The target was ribosome-associated translation inhibitor RaiA from Vibrio.

Target sequence: MIKINSNSLEVTDAIRAHADKVIGKISEHFHMDSANISYSAEGSQFKAVIEFRSGKLQATGTATDHDLYKALTDSANKVERQLKDQKEKSL

Starting minibinder: MNDSTLSPRQRAIAILYRRSLKRHARNPDSEDAIYARQNAREQARKYGKRSPRAARMYRRIIAQ

A model of the two together, with the target as the first chain:
């Protein structure tokens, strides 16, 4: 289940489509049990937070950028890196 | 008299989206550029439903 929330920005179909795509890329390597995406405008930048759960693995990626789509992508990359690190440690 | 324009916060957010559009103009066929342009169209449409003046201001900010 992918949940997308923002307290300061309207969630558009464009933002939903992008979020679905970046989560989908994570899901190619880690089964998605749940994903929560929060984004907001903070000062002169966008902030994105992604929480992703795959079985006993869980990761949270946070990023800021003046471009929302880059912030979302960077957050997803951090999530995937954390999941990979956790999997390697649990081998 | 209640034909509102963009609030100060809405204008600040529009400026952030303008920066995003300008960055993506270098790679206009990228997925992020496509999403950025679609988002700008959706936001202008939403503002125009209640206030044509707000939609015009939003588009003007975005085009700068």
């Amino acid at each position: 289940m992918i949940k997308i929330n923002s307290n300061s920005l309207e969630v558009t179909d464009a933002i939903r489509a992008h979020a679905d795509k970046v989560i989908g890329k994570i899901s190619e390597h880690f089964h998605m049990d749940s994903a929560n995406i929060s984004y907001s405008a903070e000062g002169s930048q966008f902030k994105a937070v992604i929480e992703f759960r795959s079985g006993k693995l869980q990761a949270t990626g946070t990023a800021t950028d003046h471009d929302l789509y880059k912030a979302l992508t960077d957050s997803a990359n951090k999530v995937e890196r954390q999941l990979k690190d956790q999997k390697e440690k649990s081998l | 008299m209640n034909d509102s324009t963009l609030s100060p916060r809405q204008r600040a957010i529009a400026i952030l989206y303008r920066r995003s559009l300008k960055r993506h103009a270098r790679n206009p066929d990228s997925e992020d550029a496509i999403y950025a342009r679609q988002n700008a169209r959706e936001q202008a449409r939403k503002y125009g439903k209640r206030s044509p003046r707000a939609a015009r201001m939003y588009r003007r900010i975005i085009a700068q």

All structures and effects on binding below were computed, so they are a model's informed guesses and not measurements.

## Round 1: N39T

The starting design served as the first template, meaning the best design so far. N39T replaced an asparagine on binder helix 2 that hydrogen-bonded to target T12. The substitution was predicted to destabilize the complex and was dropped. No reliable binding pose emerged. Threonine can also form hydrogen bonds, but its shorter, branched side chain may not have reached the same partner.

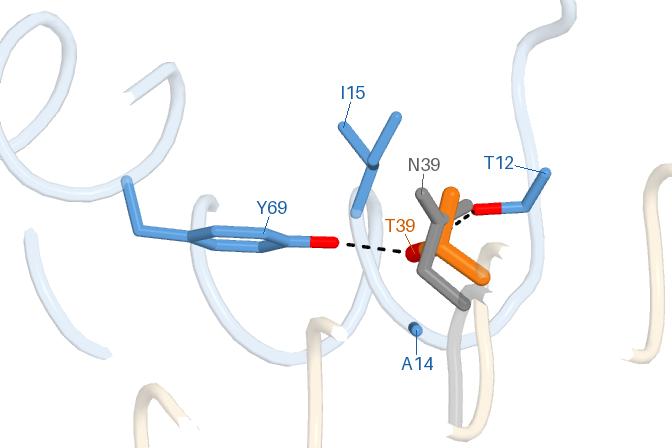
N39T beside target T12, A14, I15 and Y69, with the old side chain gray, the new one orange and target residues blue. Here and below, any dashes link polar atoms that lie close in one sampled model; the text follows the consensus of the predictions, so the two can differ.

## Round 2: Q43I

Q43I put a hydrophobic side chain on binder helix 2, where glutamine had rested against target T12. In the prediction, this binder plausibly bound better, and it became the template. I43 lay against target E10, binder N39 gained packing with target T12, and binder D32 no longer sat close to the like-charged target D67. Isoleucine may have suited the nonpolar stretch of the E10 side chain, although the shifts elsewhere could also have contributed.

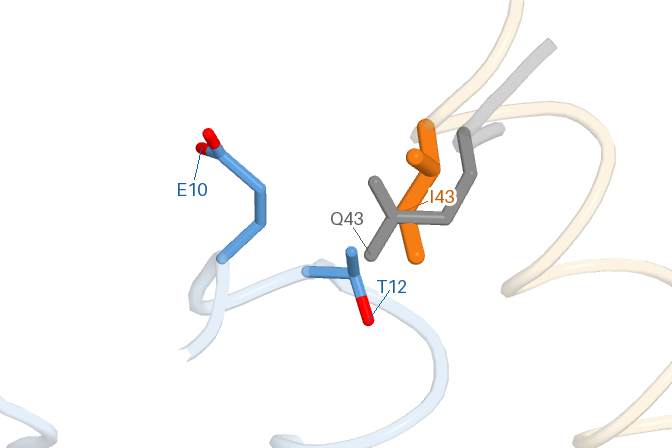
Q43I shown with target E10 and T12.

## Round 3: Q38Y

Q38, on binder helix 2, touched target A14 and was changed to tyrosine. The model placed Q38Y far below the template, so glutamine stayed. The variant could not be positioned with confidence. A rigid aromatic ring was perhaps harder to fit against the target helix than a flexible glutamine.

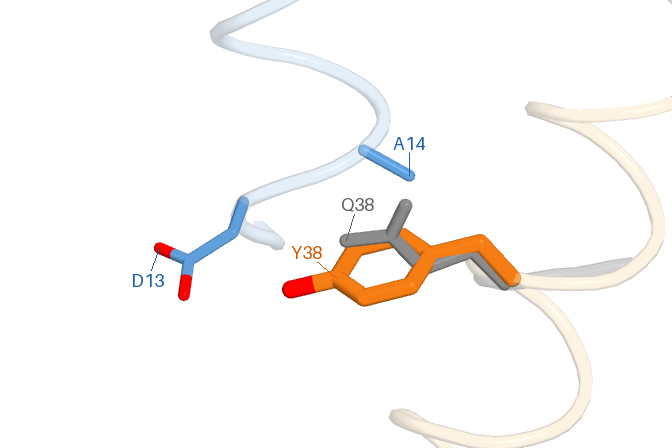
Q38Y laid onto the template's pose, near target D13 and A14.

## Round 4: L16Q

L16Q introduced an amide on binder helix 1, where leucine had packed against target S44 and F46. Per the model, it probably boosted affinity by a large margin, and it was carried forward with Q43I.

Q16 kept that packing and added a hydrogen bond to the backbone of target Q45. Elsewhere, binder I13 reached target A41 and binder Y35 reached target A14. Binder R23 and I43 lost their packing with target D67 and E10 respectively, and binder D32 again approached D67. The likeliest source of the gain was the backbone bond, which a leucine side chain cannot make.

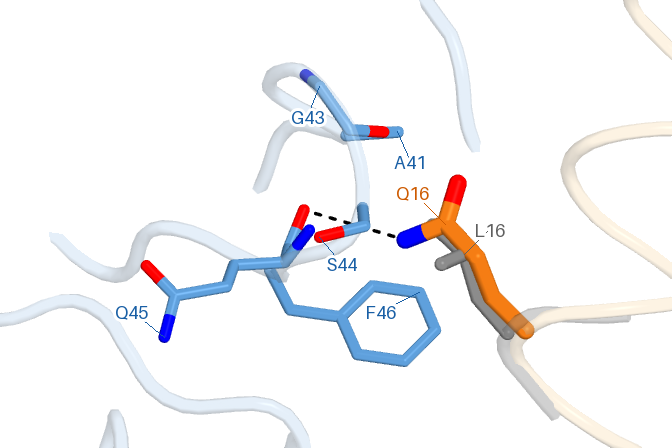
L16Q alongside target S44, Q45 and F46.

## Round 5: N39S

N39S shortened the binder helix 2 residue that now hydrogen-bonded to target T12 and packed against T12 and I15. Predicted affinity fell sharply relative to the template, which was retained. The model gave no dependable pose. Like threonine, serine offered a hydroxyl but probably lacked the amide's reach and geometry.

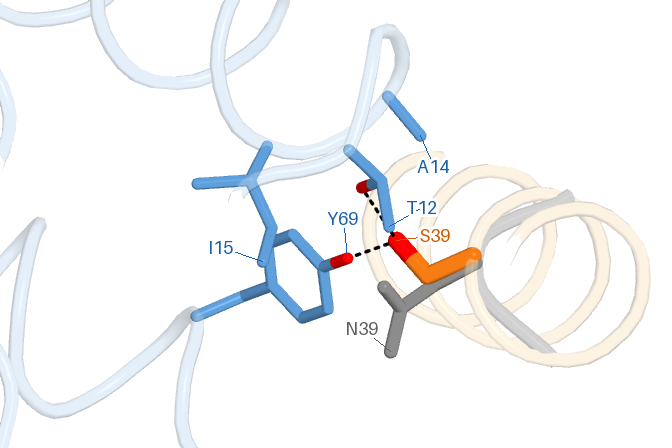
N39S with target T12, A14, I15 and Y69.

## Round 6: N39W

N39W placed tryptophan at the same binder position, removing the amide that met target T12 and I15. The computed complex was strongly destabilized, and N39 was kept. The binder's placement was uncertain. Taken with the smaller replacements, the result suggested a site that needed a particular size and polar geometry, which added hydrophobic bulk could not replace.

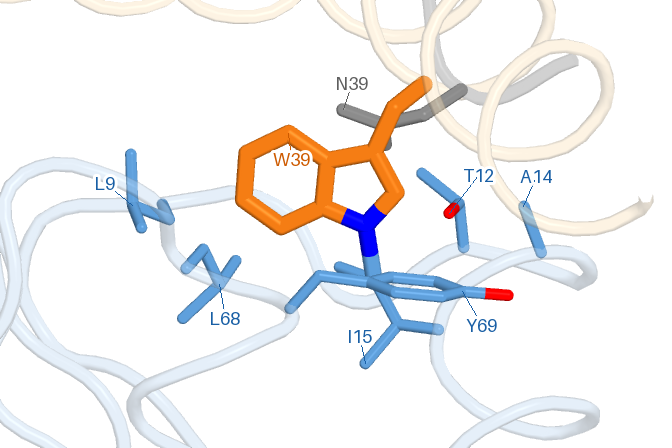
N39W among target L9, T12, I15, L68 and Y69.

## Round 7: I13T

I13, on binder helix 1, packed against target S8, L9 and A41 before being changed to threonine. With I13T in place, the binder was expected to bind far worse, so the template stood. T13 only grazed target L9, while binder Q16 gained a hydrogen bond to the backbone of target G43. The smaller, more polar residue apparently gave up more in packing than that bond could repay.

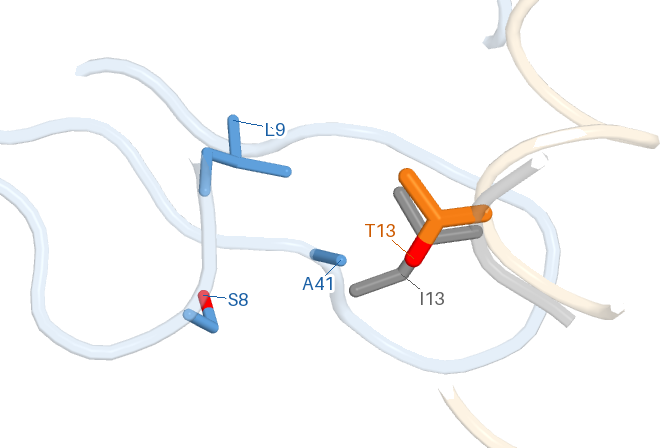
I13T next to target S8, L9 and A41.

## Round 8: Q16I

Q16I exchanged the binder helix 1 glutamine, which contacted target S44 and F46 and bonded to the Q45 backbone, for isoleucine. The prediction ranked it well below the template, and it was set aside. No trustworthy pose was found. Both leucine and isoleucine had now trailed glutamine, supporting the idea that this position benefited from a hydrogen bond as well as packing.

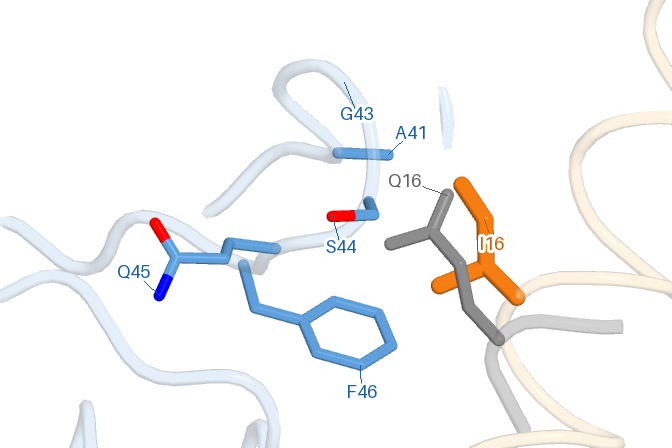
Q16I with target S44, Q45 and F46.

## Round 9: Y17L/N39D

This round changed Y17 on binder helix 1, which leaned on target F46, and N39 on helix 2, which bonded to target T12 and touched I15. According to the model, Y17L/N39D probably lowered affinity greatly, and neither substitution was kept. The binding geometry remained unresolved. Leucine removed an aromatic partner for F46, while aspartate traded a hydrogen-bond donor for a negative charge. Either or both could have been responsible.

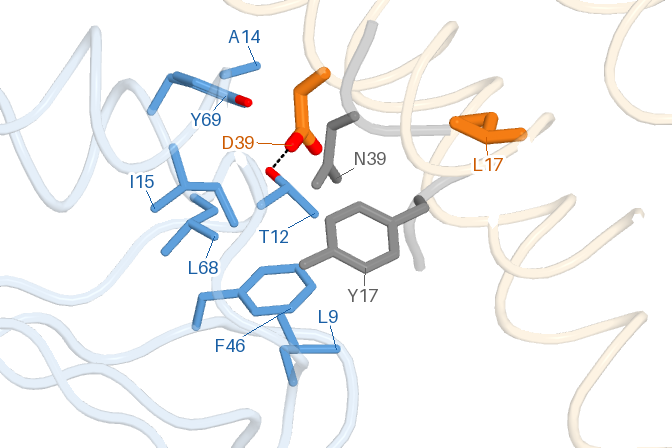
Y17L/N39D with target residues including T12, I15 and F46.

## Round 10: S20N/I43E

S20N/I43E altered a serine on binder helix 1 that hydrogen-bonded to target D67, and the helix 2 isoleucine that lay against target T12 in this template. Modelled affinity decreased steeply, leaving the template unchanged. The model did not settle on a pose. Asparagine might have been too long for the D67 bond, and glutamate might have been repelled by target E10, but the two effects were not separated.

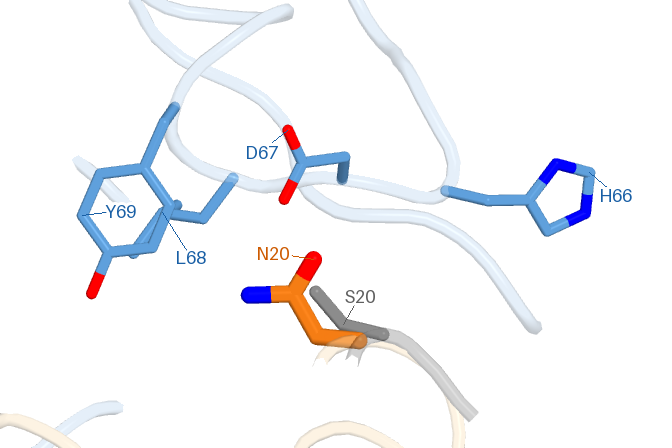
S20N laid onto the template's pose, beside target H66, D67, L68 and Y69.

## Round 11: K46N

K46, on binder helix 2, packed against target E10 and formed a salt bridge with it. The substitution K46N was predicted to destabilize the complex severely and was not adopted. Its contacts could not be assigned reliably. A short, neutral asparagine presumably supplied neither the reach nor the complementary charge of lysine.

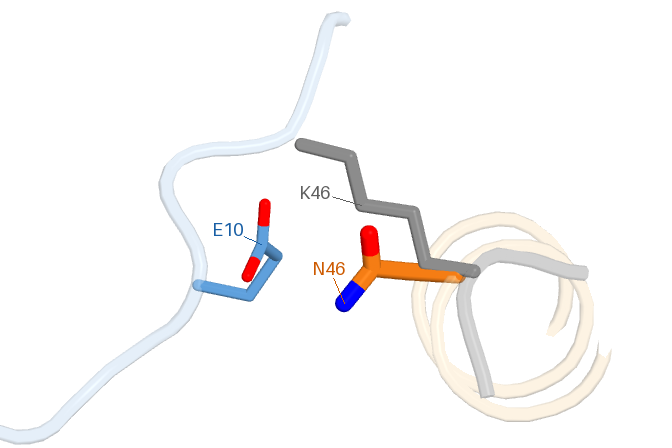
K46N overlaid on the template's pose, with target E10.

## Round 12: R9Y

R9Y replaced an arginine on binder helix 1 that only brushed target S8 and A41. As modelled, the variant plausibly bound much worse, and R9 remained. No convincing pose was obtained, and the arginine's slight contacts did not explain so large a loss.

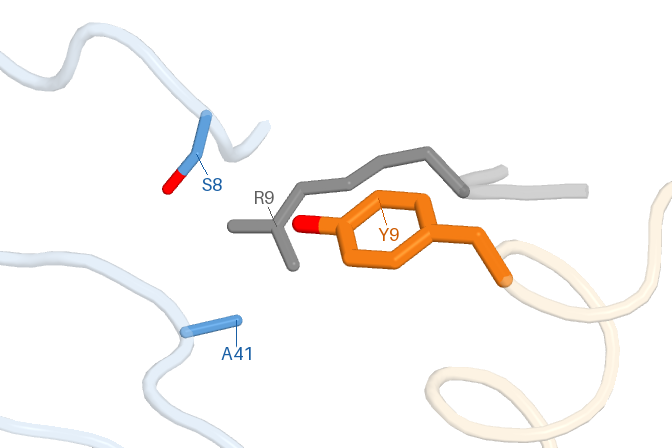
R9Y near target S8 and A41.

## Round 13: E31A

E31A trimmed to alanine a glutamate on binder helix 2 that formed a salt bridge with target K21. The computed ranking put it far beneath the template, so E31 was retained. The variant had no well-defined placement. Loss of the charge pair was the simplest explanation.

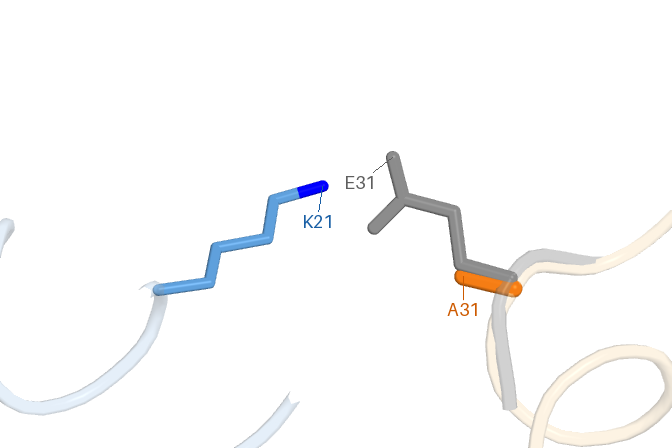
E31A laid onto the template's pose, with target K21.

## Round 14: Y17V

Y17V put valine in place of the binder helix 1 tyrosine that rested on target F46. The model indicated a probable large drop in affinity, and the substitution was discarded. The pose was again uncertain. Valine probably could not cover F46 as a broad ring could, and it is also less suited to helices. This made it more plausible that Y17L had contributed in round 9.

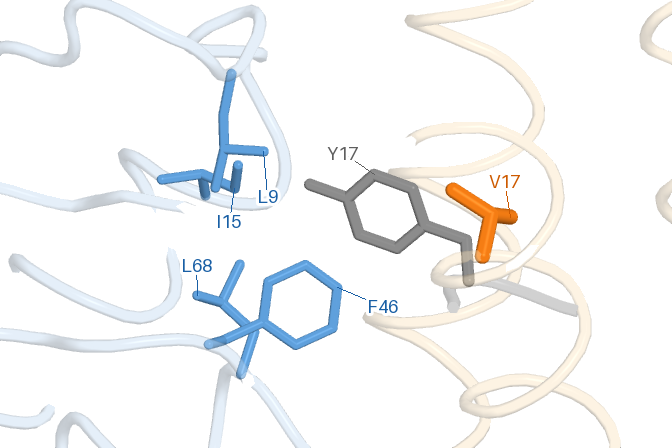
Y17V overlaid on the template's pose, with target L9, I15, F46 and L68.

## Round 15: D32G/Y35F

Both substitutions lay on binder helix 2. D32 had touched target Y69 while sitting near the negative charge of D67, and Y35 had packed against target A14, A17, H18 and Y69. Predicted affinity increased with D32G/Y35F, and the pair joined Q43I and L16Q in the template.

G32 made only glancing contact with Y69. F35 kept target A14, H18 and Y69, left A17, and reached the hydrophobic I15 and L68. Binder S20 gained a hydrogen bond to the target H66 backbone, and binder E31 gained a bond and packing with Y69, while binder N39 lost its packing with target T12 and I15. Glycine may have relieved charge repulsion, and removing the hydroxyl may have let the ring settle into nonpolar surroundings. Neither was tested alone, so the credit could not be divided.

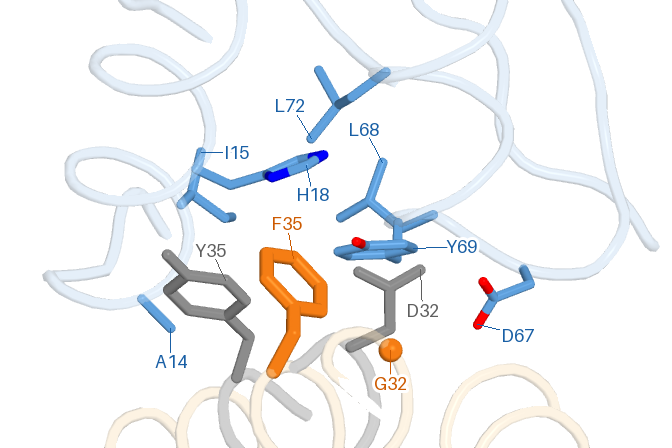
D32G/Y35F with target I15, H18, D67, L68 and Y69.

## Round 16: R9T/N39Y

R9T/N39Y changed the binder helix 1 arginine that skimmed target S8 and A41, and the helix 2 asparagine bonded to target T12. The modelled complex was much less stable, and the template was kept.

T9 had no consistent contact with the target. Y39 bonded to the target E10 backbone and packed against T12, I15 and L68. Binder E42 gained a bond to target T12, but binder Q16 lost its bond to the target Q45 backbone. The bulky ring may have gained local contacts at the expense of helix 1, although R9T could also have been at fault.

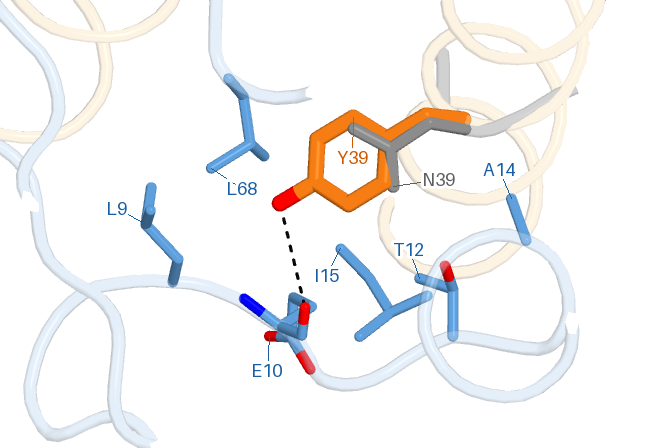
N39Y among target E10, T12, I15 and L68.

## Round 17: Q38F

Q38F placed phenylalanine on binder helix 2, where glutamine touched target A14. With it in place, the binder was predicted to bind far worse, so Q38 stayed. The binder adopted a different pose, with F38 against target T12, I15 and L68, a surface that binder F35 and N39 had occupied. Together with Q38Y, this suggested that an aromatic ring here was poorly compatible with the template's arrangement.

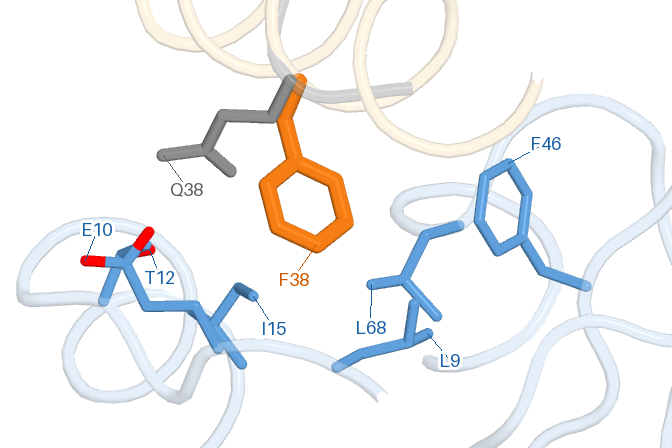
Q38F with target T12, I15 and L68, the earlier binder laid onto the new pose.

## Round 18: G32N/E42P

G32N/E42P changed two residues of binder helix 2. G32 scarcely met target Y69, whereas E42 packed against target T12 and D13 and bonded to the backbone of D13 and A14, despite D13's like charge. The model ranked the pair far below the template, and it was not carried forward.

N32 packed against target D67 and Y69, while P42 kept only the T12 contact. Binder R23 gained a salt bridge with D67 and a bond to the target H66 backbone, binder S20 lost its own bond to that backbone, and binder N39 regained target I15. Proline removed the glutamate's bonds to the start of the target helix and may also have distorted the binder's helix.

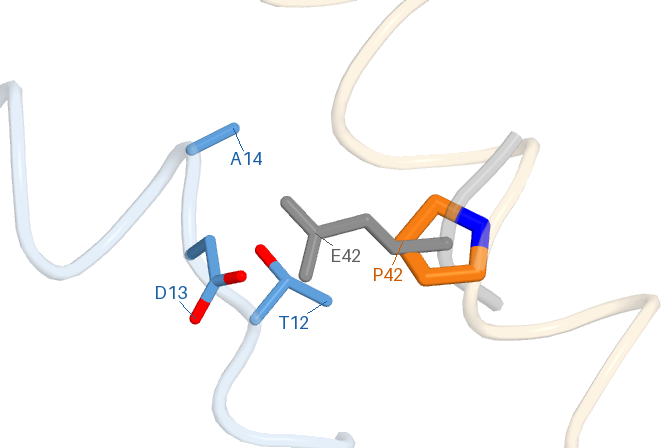
E42P beside target T12, D13 and A14.

## Round 19: G32N

G32N alone replaced the binder helix 2 glycine that lightly touched target Y69. Predicted affinity roughly matched that of the template, which was left as it was. N32 packed against Y69, binder R23 gained packing and a salt bridge with target D67, and binder N39 packed against target T12, all without a clear net benefit. Position 32 thus appeared to tolerate either neutral residue, pointing to E42P as the main cause of the loss in round 18.

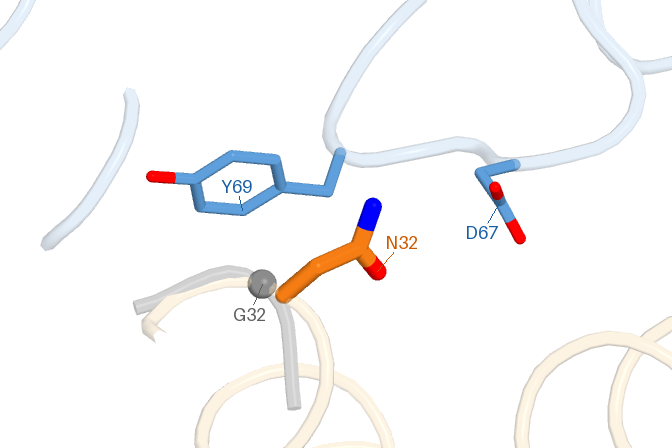
G32N with target D67 and Y69.

## The final design and what the predictions favored

The best design was the round 15 variant, carrying L16Q/D32G/Y35F/Q43I. Its predicted binding was far better than that of the starting design, and its interface was modelled with confidence.

Final sequence: MNDSTLSPRQRAIAIQYRRSLKRHARNPDSEGAIFARQNAREIARKYGKRSPRAARMYRRIIAQ

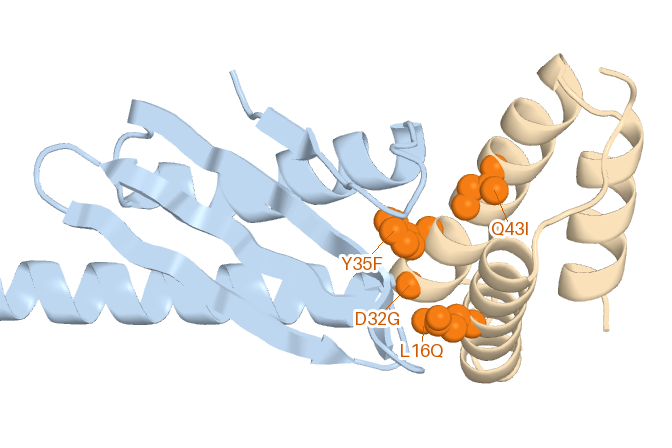
The whole final complex, with the target pale blue, the binder pale orange and the side chains that differ from the start as orange spheres.

On binder helix 1, the predictions favored hydrophobic I13 against target L9 and A41, aromatic Y17 against target F46, and a glutamine at 16 that could both pack and bond to the target Q45 backbone. Binder S20 and H24 supplied hydrogen bonds to target D67, though neither was varied alone. Binder R9 was preferred to tyrosine for reasons the contacts left unclear.

On binder helix 2, they favored asparagine at 39 for target T12, glutamate at 42 for the target D13 and A14 backbone, and isoleucine at 43 near target E10. Complementary charges flanked this stretch, with binder E31 facing target K21 and binder K46 facing target E10. A neutral residue at 32 and phenylalanine at 35, the latter against target I15, L68 and Y69, were favored as a pair.

The predictions argued against smaller side chains at binder positions 13 and 17, leucine or isoleucine at 16, aromatic rings at 38, any tested replacement of N39, proline at 42, and removal of the charge at 31 or 46.